The binder covered a mostly helical surface of an ABM domain-containing protein from the Terrabacteria group. Two helical stretches and an adjoining loop offered a mix of charged, polar and small nonpolar side chains to an antibody Fv.

Target sequence: MEHVRIATYEIKKGSFQEIADVAKTGMLRTFQEQPGFIRYGLADLGDKTCLSLSLWETRHAADSSVPVAANWVREHMSDRVELRSSLIGDFAFNEGTLAKV

Starting design: VH: EVQLQESGPSLVKPSQTLSLTCSVTGDSLTIDYLSWIRKFPGNKLEYMGYIHYGDYTNYHPSLKSRISITRDTSKNQHYLQLSSVTTEDTATYYCANNYLAYWGEGTLVTVSA VL: DIVLTQSPATLSVTPGDSVSLSCRASQSVGDSLHWYQQKSHESPRLLIKYATERVSGIPSRFSGSGSGTDFTLSINSVETEDFGMYFCQQRLRGRWTFGGGTKLEIK

Co-folded model of the target and the binder:
Amino acid sequence: MEHVRIATYEIKKGSFQEIADVAKTGMLRTFQEQPGFIRYGLADLGDKTCLSLSLWETRHAADSSVPVAANWVREHMSDRVELRSSLIGDFAFNEGTLAKV
Amino acid sequence: EVQLQESGPSLVKPSQTLSLTCSVTGDSLTIDYLSWIRKFPGNKLEYMGYIHYGDYTNYHPSLKSRISITRDTSKNQHYLQLSSVTTEDTATYYCANNYLAYWGEGTLVTVSA
Amino acid sequence: DIVLTQSPATLSVTPGDSVSLSCRASQSVGDSLHWYQQKSHESPRLLIKYATERVSGIPSRFSGSGSGTDFTLSINSVETEDFGMYFCQQRLRGRWTFGGGTKLEIK
């Protein structure tokens, strides 16, 4: 069973691409080291809003990712983004083609 | 700059609980993880586990039934407890922070009758 | 668990020699491979993080390369202070493991 964490952030400073570049080398590396990590993505939602999506093997791992993300953002992005929502859910299904993981 | 120092008894009897303290001085707000690592005779390193900023723990599976890592943020101290020790638990024990960037000096713990 | 195999186990060299230390992972660790030095009677010291990123204060004669499963620590012109143990470490998914180490010793 896969567990998803979805968070949205307001971009306060900088462009989405600048934030994404830092997240890809920093937040991804941090998440990759956590128990149960499956996948991480960051998406531009427009209107100075971005979506952080991560997938975890267990509910405990998903729960643990919240403070991990918060700490990383505090240390590396504190003046650039502000958290607006954070939700954790369980997939009823997560299907796709070979190009999707 | 952060500094780490392990403390606790250097001799523990089999079947007892090994209890160690890691004292953190300096900029403790930069600690994301506090890990315990041990080095066996023969220079083999074993990662034991960590406690994270939000009090989440992760333990090596071989130790999961015997290990507890806790902390007291008001004292800037972290604790290792390893129950039911045997002579195979004889090692130098280290605490280390944030992806093992800074290590304490280590403390030798001998398990002997 | 991901097994890290370091080779050689012991490397005997004369100061001034250039050397390469190998670490091979049993499965891909991406770039989450880190190198430590431990001299006699000292705690381990982080040299290289994320396969290639030298930590501040580490001499430029140390460099790291590789990704996935095959990694190398290179020391260009070994100095007498460099003798000791070298460990690789991977940190994927909470199952953090160390290699068995390479002892760098004077010939």
């Amino acid at each position: 069973m896969e567990h998803v964490r979805i968070a949205t952030y307001e971009i306060k400073k900088g462009s989405f691409q600048e934030i994404a570049d830092v997240a890809k080398t920093g937040m991804l590396r941090t998440f990759q080291e956590q128990p149960g990590f499956i996948r991480y993505g960051l998406a531009d939602l427009g209107d100075k809003t971005c979506l952080s999506l991560s997938l975890w093997e267990t509910r405990h791992a998903a729960d643990s990712s919240v403070p991990v993300a918060a700490n990383w953002v505090r240390e590396h992005m504190s003046d650039r983004v502000e958290l607006r929502s954070s939700l954790i859910g369980d997939f009823a299904f997560n299907e796709g083609t070979l190009a999707k993981v | 700059e952060v500094q780490l120092q392990e403390s606790g008894p250097s001799l523990v009897k089999p079947s007892q609980t090994l209890s160690l303290t890691c004292s953190v001085t300096g900029d403790s707000l930069t600690i994301d993880y506090l890990s315990w690592i041990r080095k066996f005779p023969g220079n083999k390193l074993e990662y034991m586990g960590y406690i994270h900023y939000g009090d989440y723990t992760n333990y090596h599976p071989s130790l999961k039934s015997r290990i507890s890592i806790t902390r007291d943020t008001s004292k800037n101290q972290h604790y290792l407890q390893l129950s039911s020790v045997t002579t195979e638990d004889t090692a130098t024990y280290y605490c280390a922070n944030n992806y093992l960037a800074y290590w304490g000096e280590g403390t030798l713990v001998t398990v002997s009758a | 668990d991901i097994v890290l195999t370091q080779s050689p186990a012991t490397l005997s060299v004369t100061p001034g020699d250039s050397v390469s230390l190998s670490c091979r992972a049993s499965q891909s660790v991406g770039d989450s491979l880190h190198w430590y030095q431990q001299k006699s009677h000292e705690s381990p010291r982080l040299l290289i993080k994320y396969a290639t990123e030298r930590v501040s204060g580490i001499p430029s004669r140390f460099s790291g390369s590789g990704s996935g499963t095959d990694f190398t620590l290179s020391i260009n012109s070994v100095e007498t202070e460099d003798f000791g143990m070298y460990f690789c470490q991977q940190r994927l998914r909470g199952r953090w493991t160390f290699g068995g180490g390479t002892k760098l010793e004077i010939k």

Structures and effects alike were computational, with each outcome decided by a prediction model's interface score and none by an assay. Binder residues carry H: or L: for the heavy or light chain, numbered sequentially along each chain, and residues without a prefix belong to the target. Each variant was built on the running best and compared with it, beginning with the starting design.

The first mutation was Y to W at position L:50, in CDR-L2, where the tyrosine lay against R29 and hydrogen-bonded to E33. Predicted binding was about the same, and the tyrosine stayed. Tryptophan rested on both residues, so its broader ring may have offset the missing hydrogen bond.

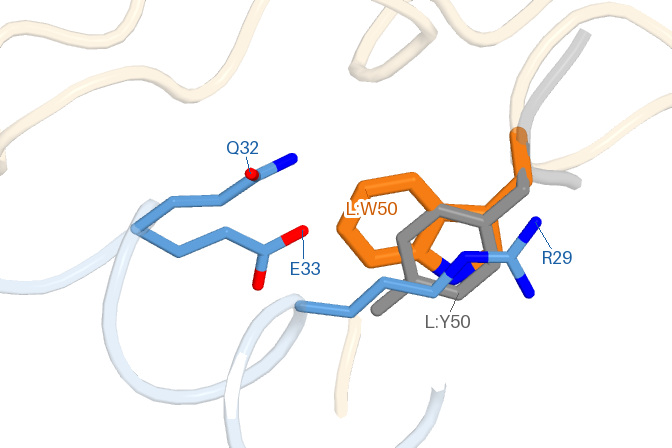
Y to W at position L:50 near R29, Q32 and E33, with the old side chain gray, the new one orange and target residues blue. These views use one predicted model apiece and draw its polar contacts as dashes; the text goes by what most predictions agree on, which may be fewer bonds.

In CDR-L3, R to N at position L:91 replaced an arginine that lay against E33 and formed a salt bridge with it. The variant was predicted to bind worse. The model could not place it reliably, perhaps because a short, neutral amide cannot reproduce that charge pairing.

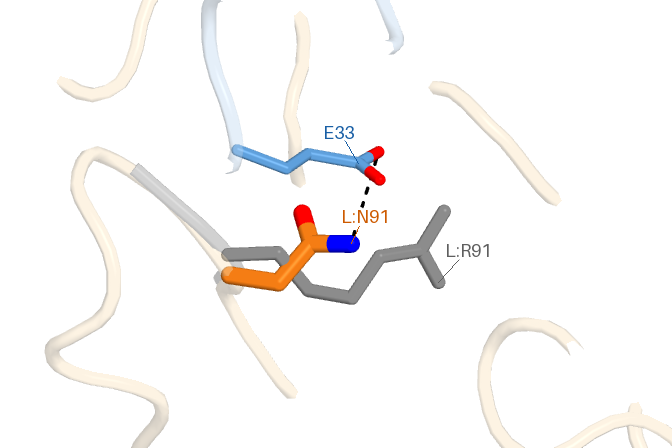
R to N at position L:91, with E33.

Y to D at position L:50 exchanged the ring touching R29 and E33 for a carboxylate. Predicted binding was weaker, and no dependable pose emerged. Aspartate might have paired with R29, but it offers little packing surface and would bring negative charge near E33.

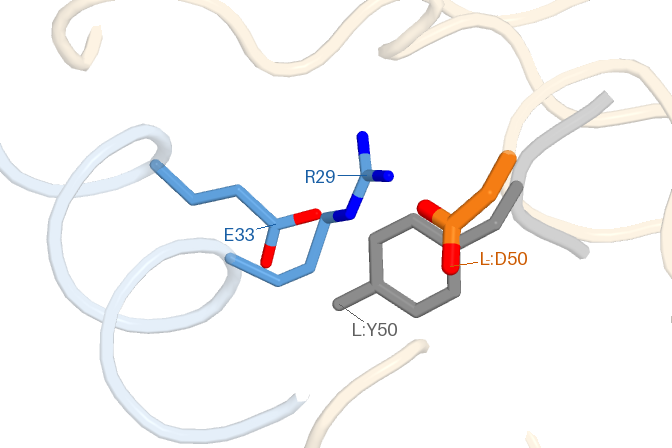
Y to D at position L:50, with R29 and E33.

One variant combined Y to K at position H:50 with R to N at position L:91. The CDR-H2 tyrosine had hydrogen-bonded to Q34 and touched P35, while the arginine had paired with E33. By the score it was roughly level, and the running best was unchanged. The Fv sat differently, with H:K50 making no consistent contact and L:N91 grazing R59 and D63, so the tie said little about either residue in the original pose.

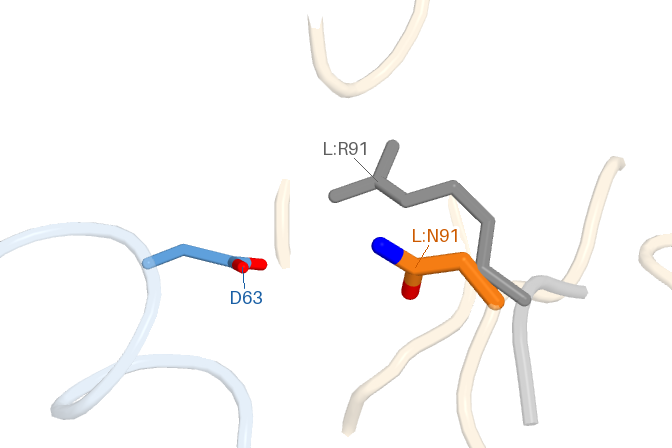
R to N at position L:91 near D63, with the old binder laid onto the new pose.

H to N at position H:52 came together with Y to P at position H:53, in CDR-H2. The histidine had rested on V68 and the tyrosine on P67. Predicted binding was stronger, and this variant became the running best. H:N52 hydrogen-bonded to the S64 backbone, H:P53 met N71, and H:Y33 gained contact with V68. Smaller residues may have let the loop settle against the helix, though neither mutation could be credited alone.

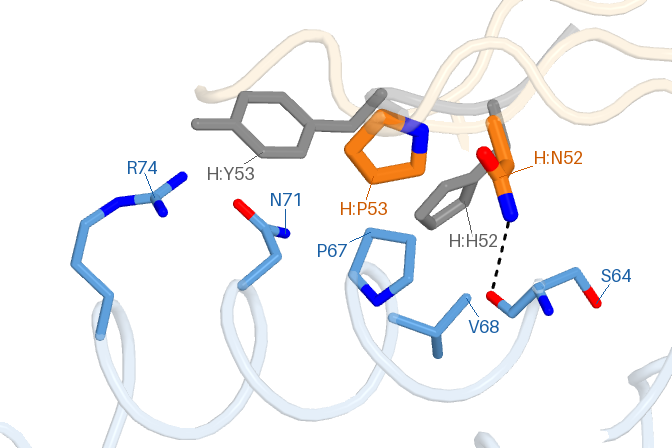
H to N at position H:52 and Y to P at position H:53, with S64, P67, V68, N71 and R74.

Y to M at position L:50 put a flexible chain in place of the ring lying on R29. This variant was expected to be a much weaker binder. Its placement was uncertain, but a flat aromatic face plausibly suits the arginine better than methionine does.

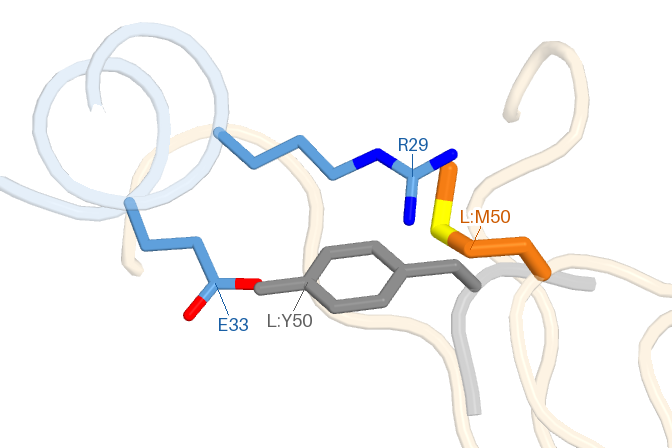
Y to M at position L:50, with R29 and E33.

N to P at position H:52 replaced the amide bonded to the S64 backbone. By the model, the variant was far less likely to bind. Proline only brushed Q34 and V68, and H:Y56 traded D63 and P67 for P35. Consecutive prolines may have distorted the loop, besides removing a hydrogen-bond donor.

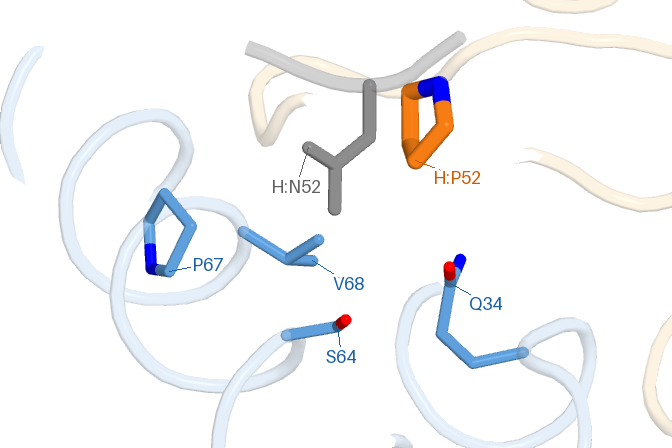
N to P at position H:52, with Q34, S64, P67 and V68.

Further along CDR-H2, Y to W at position H:56 enlarged a ring that spanned H60, D63, S64 and P67. The result was inferior by the score. Tryptophan kept the other contacts but lost P67, suggesting that ring shape mattered more than size.

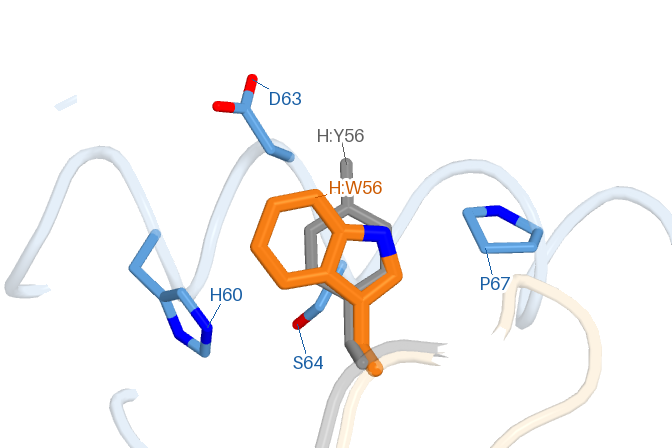
Y to W at position H:56, with H60, D63, S64 and P67.

G to A at position H:54 added a methyl group where glycine had just grazed P67. Predicted binding was weaker. Alanine found no lasting contact, and H:N52 lost its bond to the S64 backbone. The turn may depend on a backbone conformation that glycine adopts more easily.

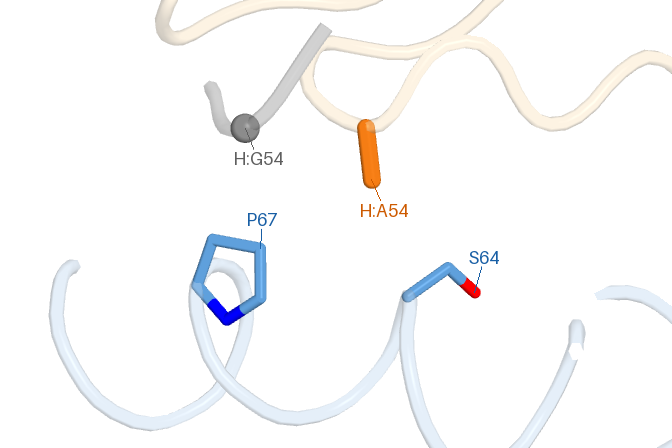
G to A at position H:54, with S64 and P67.

In CDR-H1, Y to F at position H:33 removed the hydroxyl from a residue that hydrogen-bonded to Q34 and lay against Q34 and V68. The variant was predicted to bind better and became the running best. Phenylalanine kept the packing without the bond. Beside nonpolar V68, the hydroxyl may have cost more to bury than it returned.

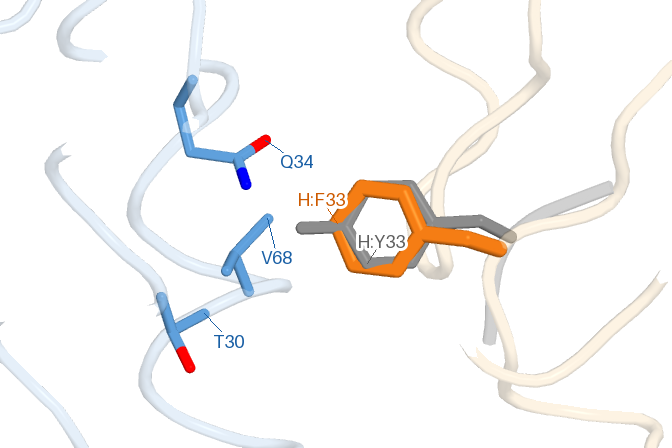
Y to F at position H:33, with T30, Q34 and V68.

Y to Q at position H:56 substituted an amide for the ring covering H60, D63, S64 and P67. This was expected to be a weaker binder. Glutamine touched H60 and hydrogen-bonded to S64, and H:P53 reached P67, but H:N52 lost its bond to the S64 backbone. The new contacts apparently did not make up for the ring's coverage.

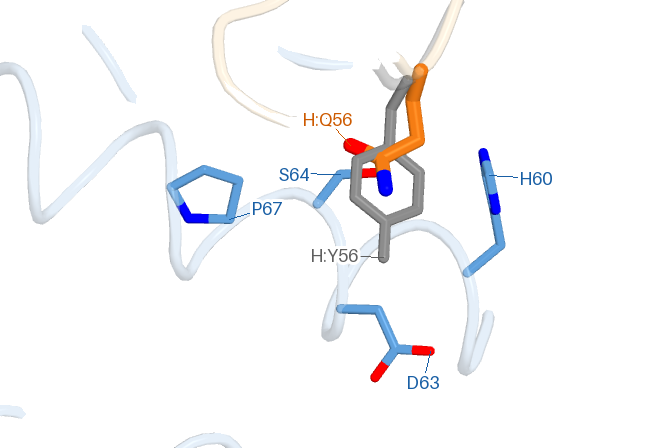
Y to Q at position H:56, with H60, D63, S64 and P67.

Y to W at position L:50 was tried again on the altered heavy chain, with the tyrosine resting on R29 and E33. This time predicted binding was weaker. Tryptophan touched the same residues, so the contacts did not explain why a previously neutral mutation now fared differently.

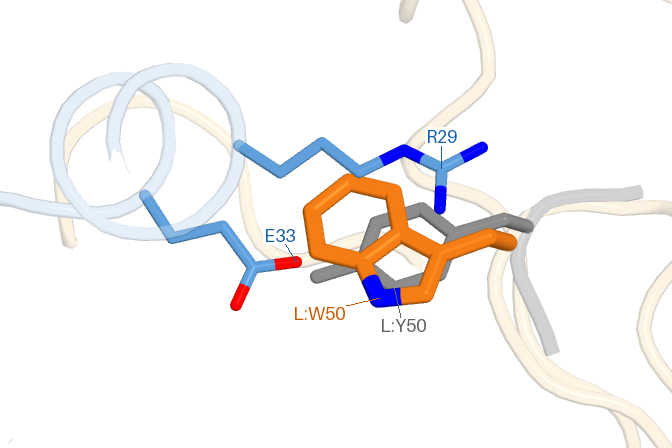
Y to W at position L:50, with R29 and E33.

Y to W at position H:50 was paired with Y to F at position L:50. The heavy-chain tyrosine had hydrogen-bonded to Q34, and the light-chain one had lain on R29 and E33. The pair was far inferior by the score. H:W50 touched P35 and L:F50 kept the old contacts, while H:F33 left V68, H:P53 left N71, and the H:N52 bond moved off the S64 backbone to its side chain. Tryptophan's bulk may have displaced the heavy-chain loops, but the mutations were not separated.

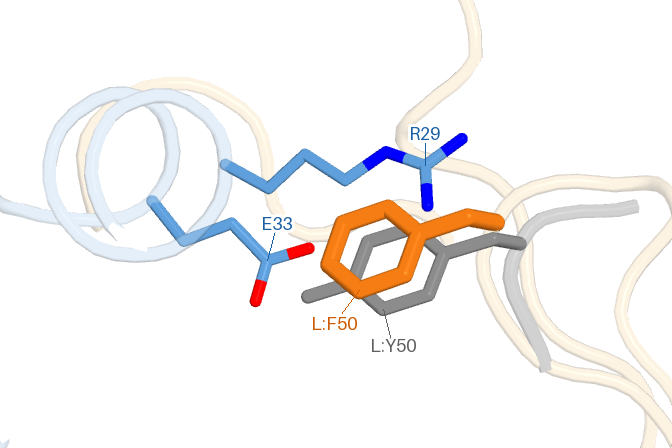
Y to F at position L:50, with R29 and E33.

In CDR-L1, H to K at position L:34 changed a residue that only skimmed E33. The model judged the variant less likely to bind. Lysine formed no salt bridge, and although L:W96 gained packing on E33, L:S32 and L:Y50 lost contacts with it and L:L92 left Q32. Another positive charge seemed to disturb a glutamate already paired with L:R91.

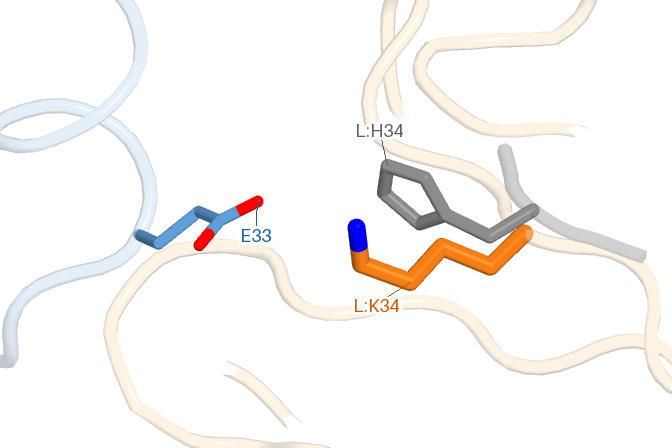
H to K at position L:34, with E33.

Y to S at position H:50 shrank the side chain that hydrogen-bonded to Q34. The variant was superior by the score and took over as the running best. Serine itself had no stable contact, but H:N52 switched from the S64 backbone to Q34, H:P53 reached P67, and H:D32 packed against N71. H:F33 lost contact with Q34, and L:S32 its bond to E33. The freed space probably let neighboring residues fit the helix better.

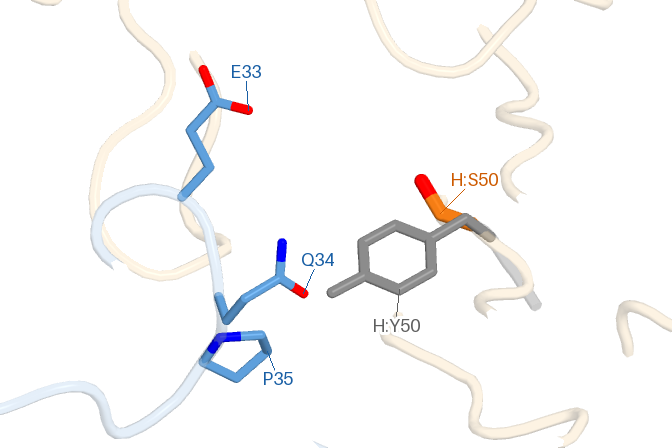
Y to S at position H:50, with E33, Q34 and P35.

Y to R at position H:56 placed a long, charged chain where the ring had met H60, D63, S64 and P67. Predicted binding was much weaker. Arginine touched D63 without a salt bridge and hydrogen-bonded to S64, but gave up H60 and P67, while H:D32 lost its bond to N71. As with the other replacements here, tyrosine's fit across the patch seemed hard to match.

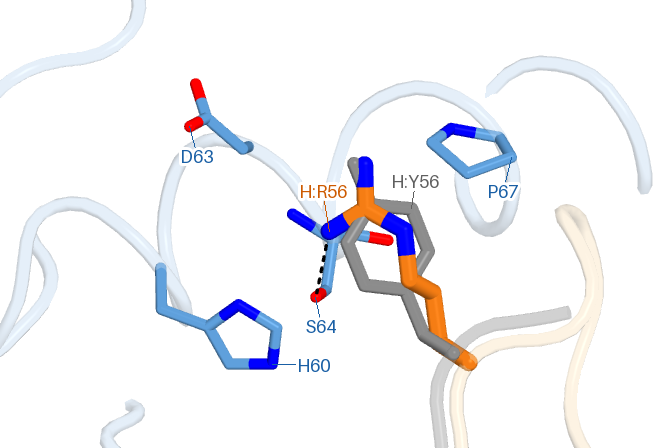
Y to R at position H:56, with H60, D63, S64 and P67.

In CDR-L3, W to F at position L:96 replaced an indole that rested on E33 and hydrogen-bonded to its backbone. Predicted binding hardly changed, and tryptophan was retained. Phenylalanine preserved the packing, which suggested that the hydrogen bond added little.

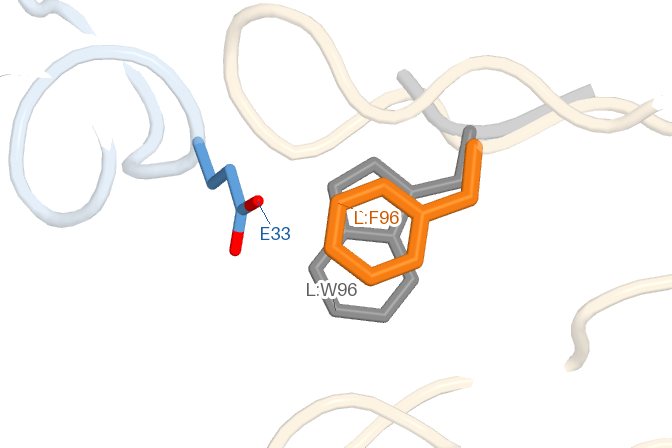
W to F at position L:96, with E33.

R to S at position L:91 put a small hydroxyl side chain in place of the arginine paired with E33. The variant was predicted to bind far worse and had no reliable pose. Like asparagine, serine lacks the reach and charge that probably anchored the original arrangement.

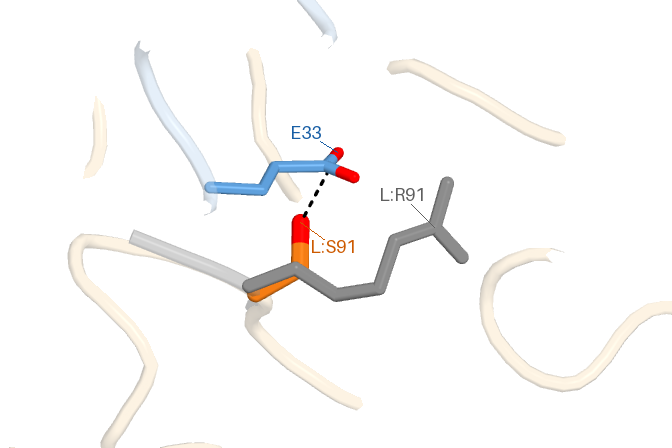
R to S at position L:91, with E33.

The best design overall carried H:F33, H:S50, H:N52 and H:P53, with the light chain unchanged. It was predicted to bind far better than the starting design, although its modelled interface was only moderately confident.

Final design: VH: EVQLQESGPSLVKPSQTLSLTCSVTGDSLTIDFLSWIRKFPGNKLEYMGSINPGDYTNYHPSLKSRISITRDTSKNQHYLQLSSVTTEDTATYYCANNYLAYWGEGTLVTVSA VL: DIVLTQSPATLSVTPGDSVSLSCRASQSVGDSLHWYQQKSHESPRLLIKYATERVSGIPSRFSGSGSGTDFTLSINSVETEDFGMYFCQQRLRGRWTFGGGTKLEIK

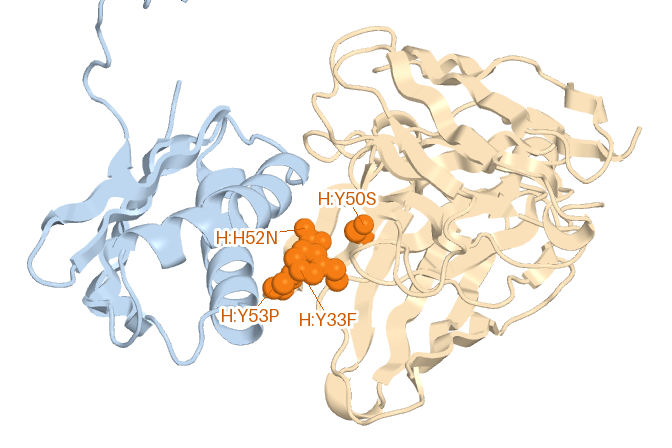
The final complex, with the target pale blue, the binder pale orange and side chains that differ from the start as orange spheres.

Around R29 and E33, the predictions favored arginine at L:91 for the salt bridge and tyrosine at L:50 to lie across both residues, with either tryptophan or phenylalanine tolerated at L:96. Other final contacts went untested by mutation: L:D31 and L:E53 paired with R29, L:R93 with E57, and H:D32 with R74, while the CDR-L3 backbone bonded to Q32 and E33.

Along the helix from H60 to N71, the predictions favored tyrosine at H:56, phenylalanine at H:33 against V68, and a compact CDR-H2. That meant serine at H:50, glycine at H:54, and asparagine and proline together at H:52 and H:53, reaching Q34 and the helix respectively. They argued against nonaromatic residues at L:50, short neutral ones at L:91 in this pose, lysine at L:34, proline at H:52, and trading the H:Y56 ring for a bulkier or more flexible side chain.